The target was protein adenylyltransferase.

Target sequence: MKKIRLSDIKTKSIPILKKHGIKKAAIFGSYARGEETKDSDIDILVEFADAETKSLLDLIGLEQELEEFFNKKVDVITYKSIHPLLKDYILKEQEVFYEEGS

Starting nanobody, numbered sequentially along its chain: QVQLQESGGGLVQPGGSLRLSCAASGFTFSNYWMYWVRQAPEKGLEWVSTIGRHGGSTMYKDSVKGRFTVSRDNAKNTLYLQMNSLKPEDAAQYYCAALFWIVGGSIEYRGQGTQVTVSS

The predicted pose of the binder on its target:
Amino acid sequence: MKKIRLSDIKTKSIPILKKHGIKKAAIFGSYARGEETKDSDIDILVEFADAETKSLLDLIGLEQELEEFFNKKVDVITYKSIHPLLKDYILKEQEVFYEEGS
Amino acid sequence: QVQLQESGGGLVQPGGSLRLSCAASGFTFSNYWMYWVRQAPEKGLEWVSTIGRHGGSTMYKDSVKGRFTVSRDNAKNTLYLQMNSLKPEDAAQYYCAALFWIVGGSIEYRGQGTQVTVSS
Repeated sequence: MKKIRLSDIKTKSIPILKKHGIKKAAIFGSYARGEETKDSDIDILVEFADAETKSLLDLIGLEQELEEFFNKKVDVITYKSIHPLLKDYILKEQEVFYEEGS
Repeated sequence: QVQLQESGGGLVQPGGSLRLSCAASGFTFSNYWMYWVRQAPEKGLEWVSTIGRHGGSTMYKDSVKGRFTVSRDNAKNTLYLQMNSLKPEDAAQYYCAALFWIVGGSIEYRGQGTQVTVSS
């Protein structure tokens, strides 16, 4: 199939996000702007529930599982890794689709 | 030690083109989102463009969208910025940057920069 629907990304990623200890997730980038093509990466912004116990390897592991599931390139970044000068741009366009209520 | 080295700046006329490069070493380049930022005289630091780890996720400041193209070659540990249709307002010192996780936040690594001058 040429393109994955944003609604499918949001709903089908949640079990994987929970498995990896994510407490908040948002779509940003081309999918959030409605500019995606069949070749666009899926851009996901995350926050770990226990960030002090997590490393770059945990983020890469999450990204790889999402890529395997969707059979598509996925770029995952944490809120802490957004450059301060870009932060307002991303926060304006993000579409939060998961947040742990706990 | 993390090192970022920009190159490719110079003097061009309005409408001209330049291609900036950023050579990276001392870290696993392909694991990091990369950023281009710039600083003009009498102005603060300004975000220009961002590229994700795989090279497919790109973002641009509105004023450069359509004129600038960010790309990366992870095999060569190099980040690029192709700048077309340059305007006097694009004149600045251009830096590449990466943000690294630390306890309590992140640390920015940024190169020494390369100067872009646009004059008629």

All structures here were modelled, so every effect on binding is a prediction and not a measurement.

The first step assumed that the binder acquired Trp33Asn/Ser106Tyr, and the complex was predicted to be less stable than with the starting design, the initial baseline. In CDR1, the binder's Trp33 had rested against target Phe28, Asp75 and Ile77, whereas the smaller asparagine only grazed Ile77. In CDR3, Tyr106 exchanged serine's hydrogen bond to the backbone of target Lys80 for contact with Pro84. Three hydrogen bonds elsewhere also disappeared. Losing the broad tryptophan ring was a plausible cost, but the two substitutions were not tested separately.

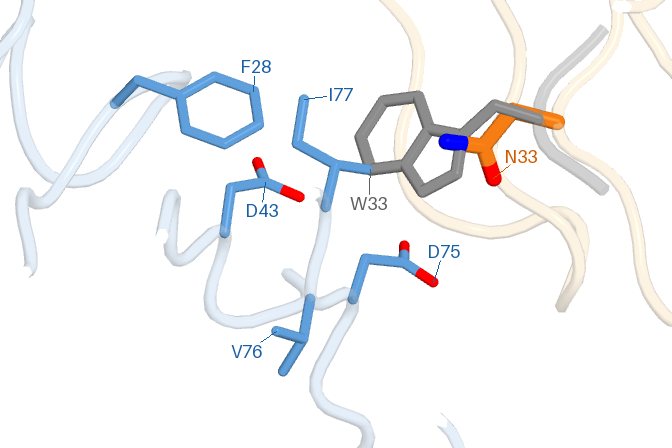
Trp33Asn beside target Phe28, Asp75 and Ile77, with the old side chain gray, the new one orange and target residues blue. Here and below, any dashes link polar atoms that lie close in one sampled model; the text counts only contacts that most of the models share.

As for Arg53Lys/Gly56Arg, the binder ended up with better predicted binding. Both positions lay in CDR2, facing acidic target residues. Lys53 kept arginine's salt bridge to target Glu63 and its hydrogen bonds to Asp75 and Val76, while adding a salt bridge to Asp75. Arg56 replaced glycine's backbone hydrogen bond to target Asp41 with a salt bridge and also reached the backbone of Asp39. Nearby hydrogen bonds rearranged, with binder Trp33 gaining one to target Asp75. Fuller pairing of opposite charges probably helped, and both substitutions entered the baseline.

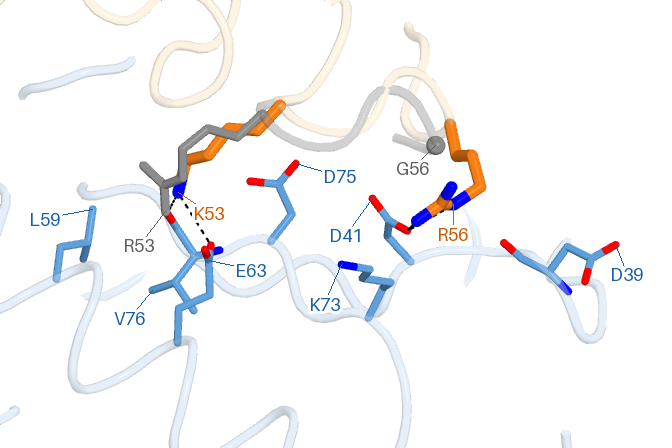
Arg53Lys/Gly56Arg with target Asp39, Asp41, Glu63, Asp75 and Val76.

Applied to this new baseline, Glu108Thr was predicted to be detrimental to binding. The CDR3 glutamate had both lain against target His83 and hydrogen-bonded to it, while the shorter threonine hardly reached it. Binder Val37 picked up contact with the same histidine, apparently too little to replace the polar interaction.

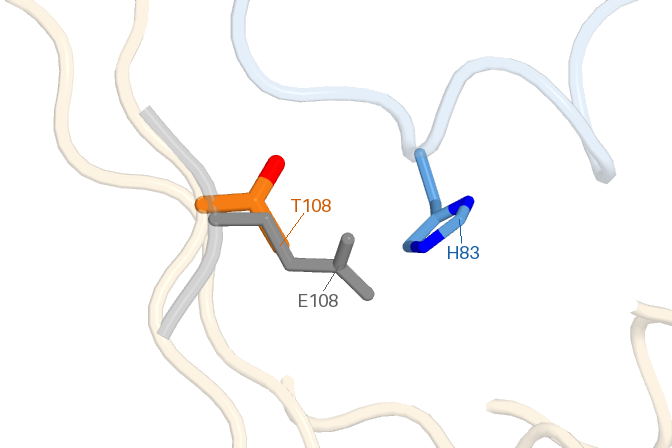
Glu108Thr beside target His83.

Against the target, the Gly52Thr/Lys53Tyr variant was predicted to perform far worse than the baseline. In CDR2, Thr52 gained a hydrogen bond to target Asp75, which glycine had only brushed. Tyr53, however, could not keep lysine's salt bridges to target Glu63 and Asp75, and binder Trp33 lost its hold on that aspartate. Removing a positive charge and crowding the site could both have contributed.

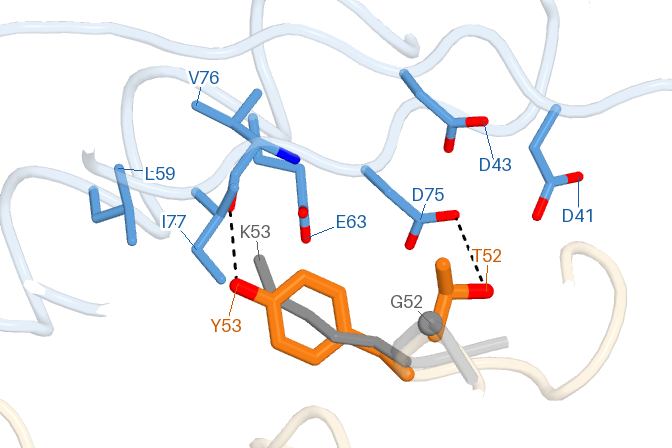
Gly52Thr/Lys53Tyr with target Glu63, Asp75 and Val76.

Predicted affinity for the Gly105Ala variant went down. This CDR3 glycine had only skimmed target Lys80, and alanine made no lasting contact. Elsewhere, binder Met59 lost touch with target Leu86. These small changes did not clearly explain the result, although glycine may have allowed a loop shape less accessible to alanine.

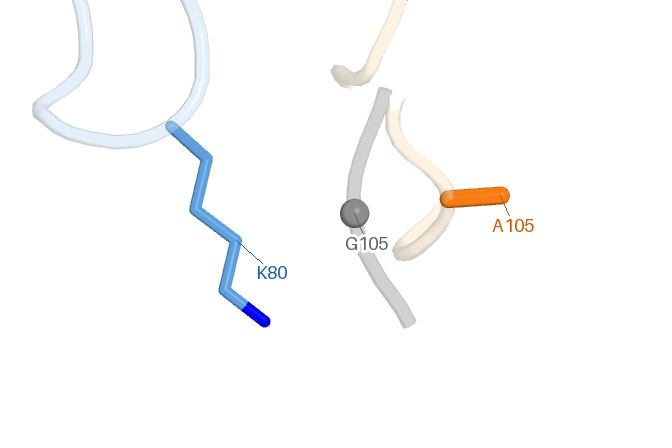
Gly105Ala near target Lys80.

Computed binding strength for the Arg56Ala variant seemed level with the baseline, so Arg56 stayed. Alanine gave up the salt bridge to target Asp41 and the hydrogen bond to the Asp39 backbone at no evident cost. A salt bridge can add little when its partners interact just as well with water. The result also hinted that Lys53 had supplied more of the earlier gain, though that substitution was never made alone.

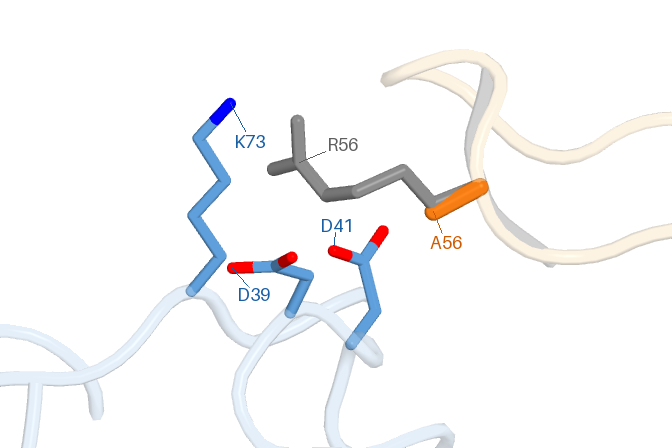
Arg56Ala with target Asp39, Asp41 and Lys73.

Once the binder acquired Asn31Glu/Ser106Phe, the modelled complex was far less stable. In CDR1, Asn31 had touched target Leu56, whereas glutamate lay against Ile60 and brought its negative charge close to Glu63. Phe106, like the earlier tyrosine, met target Pro84 but gave up the hydrogen bond to Lys80. Charge repulsion and the missing bond were both reasonable suspects.

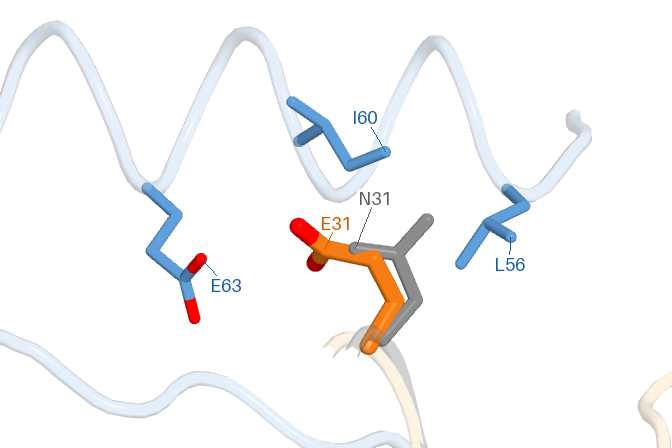
Asn31Glu with target Leu56, Ile60 and Glu63.

As for Trp101Ser/Ser106Gly, the binder ended up binding worse in the prediction. Trp101 had spread its CDR3 ring across target Phe48, Lys54, Ser55, Leu59 and Thr78 and hydrogen-bonded to Ser81. Serine offered only a backbone hydrogen bond to that last residue, and Gly106 lost the link to target Lys80. The reduced packing probably mattered, but its share could not be separated from the change at position 106.

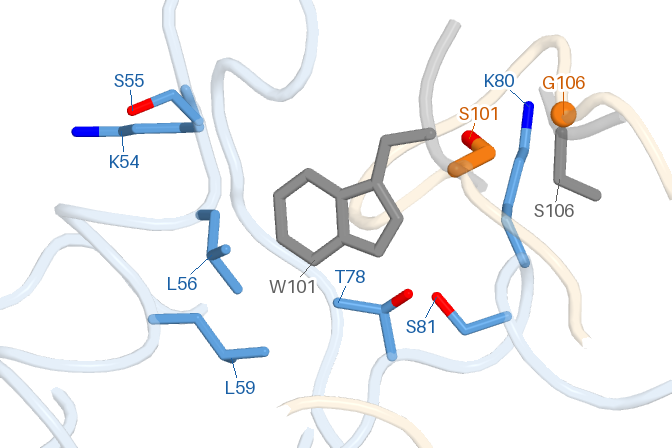
Trp101Ser/Ser106Gly with target Lys54, Ser55, Leu59, Thr78, Lys80 and Ser81.

Applied to the same baseline, Trp33Arg/Met59Tyr was predicted to be highly detrimental. Arg33 still touched target Phe28 and Ile77 and formed salt bridges with Asp43 and Asp75. In CDR2, Met59 had contacted target Leu86 and Ile90, while tyrosine left Leu86, reached Phe28 and hydrogen-bonded to Glu93 and the Gly29 backbone. Binder His54 lost its packing against target Asp75, but overall the contacts did not explain so large a decline. One possibility was that burying the new polar groups cost more than their bonds returned.

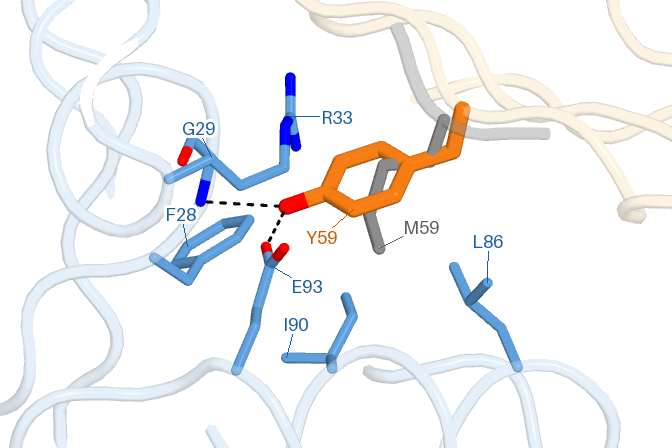
Met59Tyr with target Phe28, Gly29, Leu86, Ile90 and Glu93.

Against the target, the Gly52Tyr variant performed far worse than the baseline in the model. Where glycine had made almost no contact, the ring pressed on target Phe28, Asp43 and Asp75. Meanwhile, binder Lys53 lost packing against target Asp75, and binder His54 lost a hydrogen bond to target Asp41. Together with the earlier threonine variant, this suggested that a side chain at position 52 disturbed its neighbours.

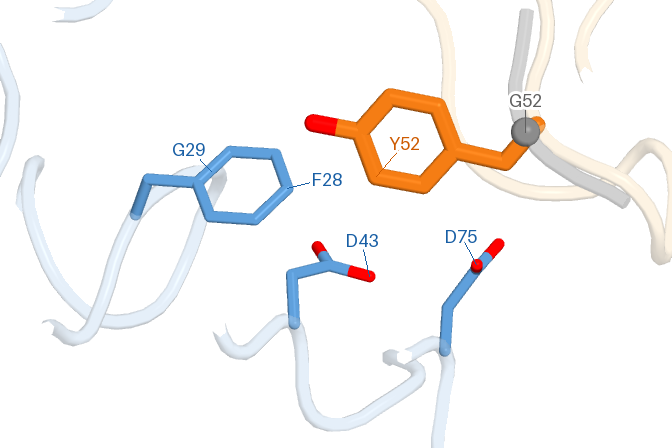
Gly52Tyr with target Phe28, Asp43 and Asp75.

Predicted affinity for the Met59Asp variant went up. Methionine's nonpolar contacts with target Leu86 and Ile90 gave way to a salt bridge with Arg33, plus a hydrogen bond and packing with Tyr89. These apparently outweighed the nearby negative charge of target Glu93 and the loss of binder His54's contacts with target Asp41 and Lys73. A short acidic side chain seemed well suited to this spot, and Asp59 joined Lys53 and Arg56 in the baseline.

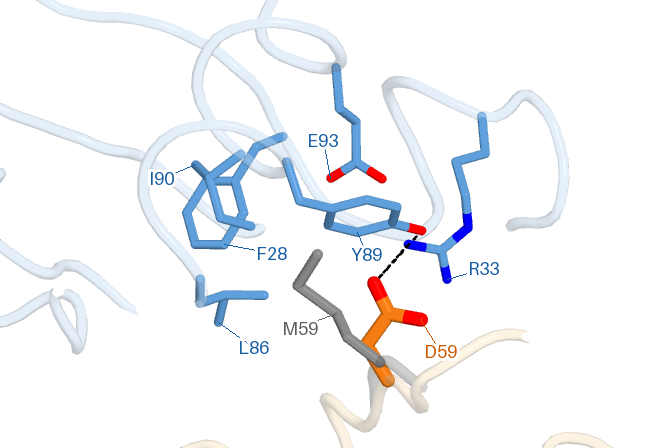
Met59Asp with target Arg33, Leu86, Tyr89, Ile90 and Glu93.

Modelled binding strength for the Leu99His variant seemed far lower than for this updated baseline. The CDR3 leucine had rested on target Ser81 and His83. Histidine added contacts with target Ile82 and Pro84 and a hydrogen bond to the Lys80 backbone. However, binder Ser106 lost its own bond to that backbone, and binder Trp101 lost its bonds to target Thr78 and Ser81. The histidine appeared to gain its contacts at the expense of a more valuable network.

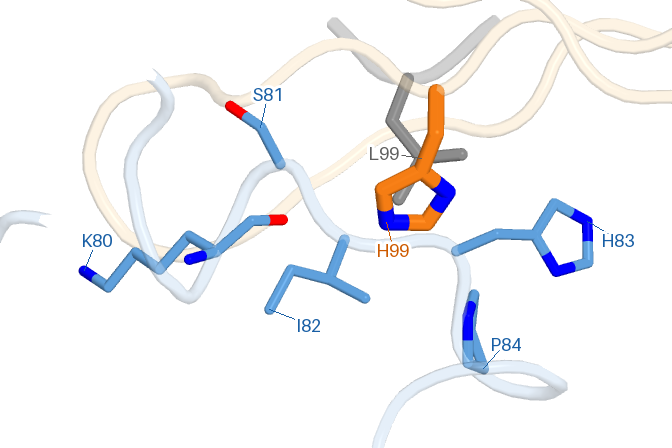
Leu99His with the target stretch from Lys80 to Pro84.

With the binder carrying Arg56Ser/Glu108Asp, the complex was expected to be far less stable. Ser56 made a hydrogen bond to target Asp41 in place of the salt bridge. Asp108 still touched target His83 but no longer hydrogen-bonded to it, and binder Trp101 lost its bond to target Thr78. Since alanine had been tolerated at position 56 and threonine had hurt at 108, the shortened acid was the likelier cause, although those steps had used an earlier baseline.

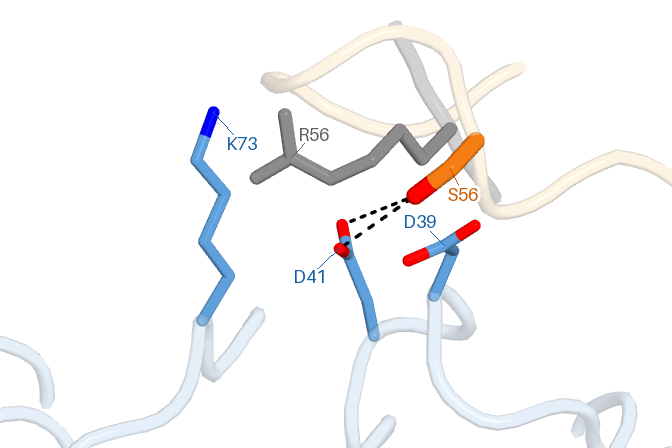
Arg56Ser with target Asp39, Asp41 and Lys73.

As for Tyr35Gly/Gly105Pro, predicted binding ended up far worse. The binder's Tyr35, in CDR1, had hydrogen-bonded to the backbone of target Ser81 and nestled against Ile82, His83 and Leu86. The variant could not be placed reliably on the target, so its contacts were unknown. Removing that ring or stiffening CDR3 with proline at the lightly contacting position 105 could each have been disruptive.

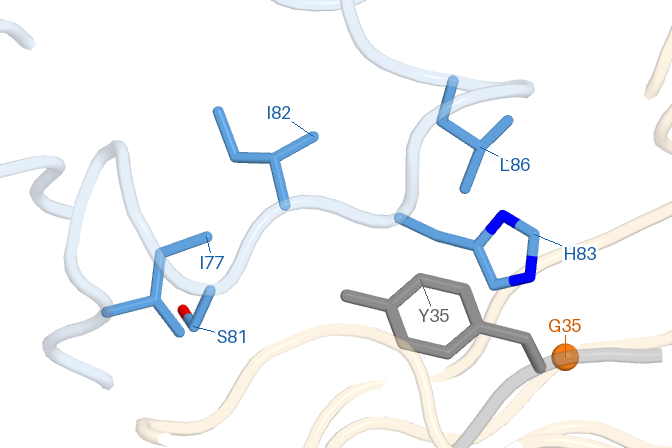
Tyr35Gly with target Ser81, Ile82, His83 and Leu86.

Applied to the baseline, Lys53Tyr/Arg56Gln was predicted to be severely detrimental to binding. It removed two CDR2 charges, one paired with target Glu63 and Asp75 and the other with Asp41. No trustworthy arrangement of the complex emerged, leaving the new contacts uncertain. Both variants containing Tyr53 had now fared badly, consistent with a need for positive charge there, though neither isolated it.

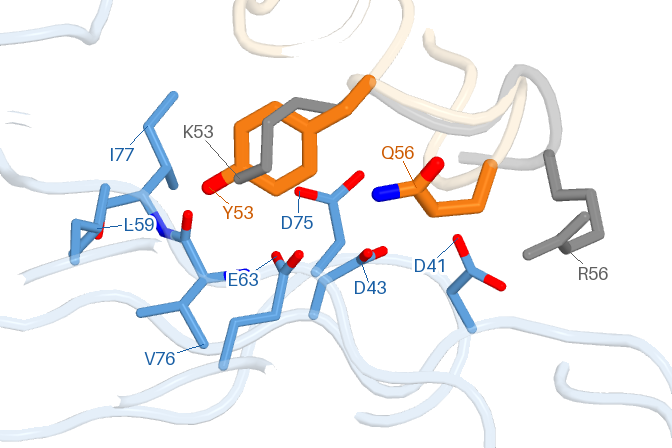
Lys53Tyr/Arg56Gln laid onto the earlier design's pose, with target Asp41, Glu63, Asp75 and Val76.

Against the target, the His54Gly/Glu108Tyr variant was computed to perform far worse than the baseline. In CDR2, His54 had hydrogen-bonded to the backbone of target Val74 and leaned on Asp75, while binder Glu108 had held target His83. The modelling settled on no dependable binding position, so the idea that two separate attachments had been weakened remained an inference.

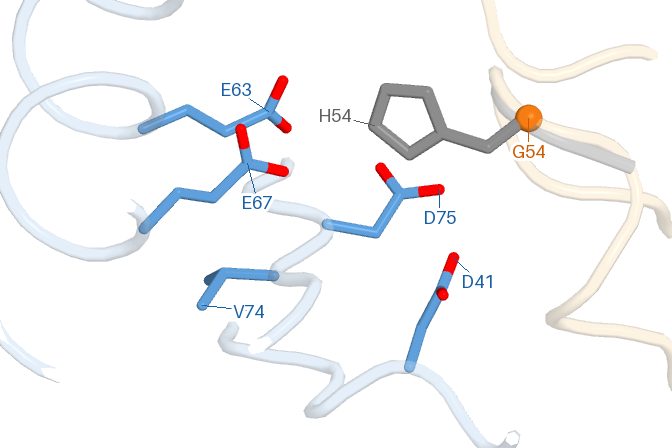
His54Gly laid onto the earlier design's pose, with target Asp41, Glu63, Glu67, Val74 and Asp75.

The best design overall carried Arg53Lys/Gly56Arg/Met59Asp. It was predicted to bind far better than the starting nanobody, and its interface was modelled with confidence.

Final sequence: QVQLQESGGGLVQPGGSLRLSCAASGFTFSNYWMYWVRQAPEKGLEWVSTIGKHGRSTDYKDSVKGRFTVSRDNAKNTLYLQMNSLKPEDAAQYYCAALFWIVGGSIEYRGQGTQVTVSS

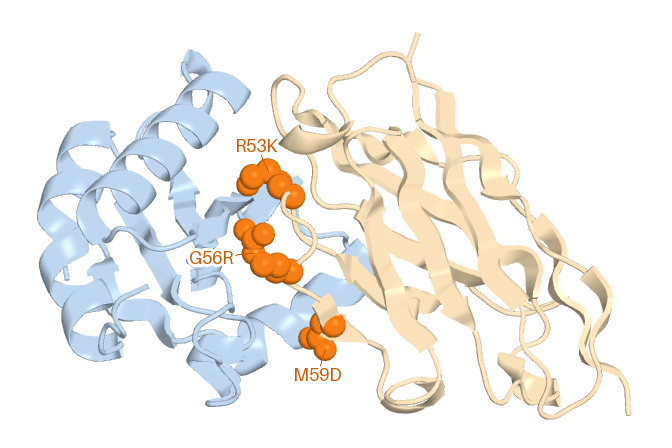
The whole final complex, with the target pale blue, the binder pale orange and the side chains that differ from the start as orange spheres.

Taken together, the predictions favored a CDR2 whose charges matched the target locally: lysine at binder position 53 for target Glu63 and Asp75, and aspartate at binder position 59 for target Arg33 and Tyr89. Binder position 56 seemed less demanding, since alanine served about as well as arginine. The favored binder also kept its aromatic side chains, with Trp33 on target Phe28, Asp75 and Ile77, Tyr35 on target Ile82, His83 and Leu86, and Trp101 around target Leu59 and Thr78. Evidence for these three, and for the binder's hydrogen-bonding His54 and Ser106, came only from paired substitutions.

Single substitutions supported keeping the binder's nonpolar Leu99, its glycines at 52 and 105, and a Glu108 long enough to hydrogen-bond to target His83. The predictions argued against bulk at binder position 52 and, less directly, against an acid at 31, an uncharged ring at 53 or an aromatic residue at 106. Simply adding contacts was not enough, and several variants that did so while disturbing their neighbours had much weaker predicted binding.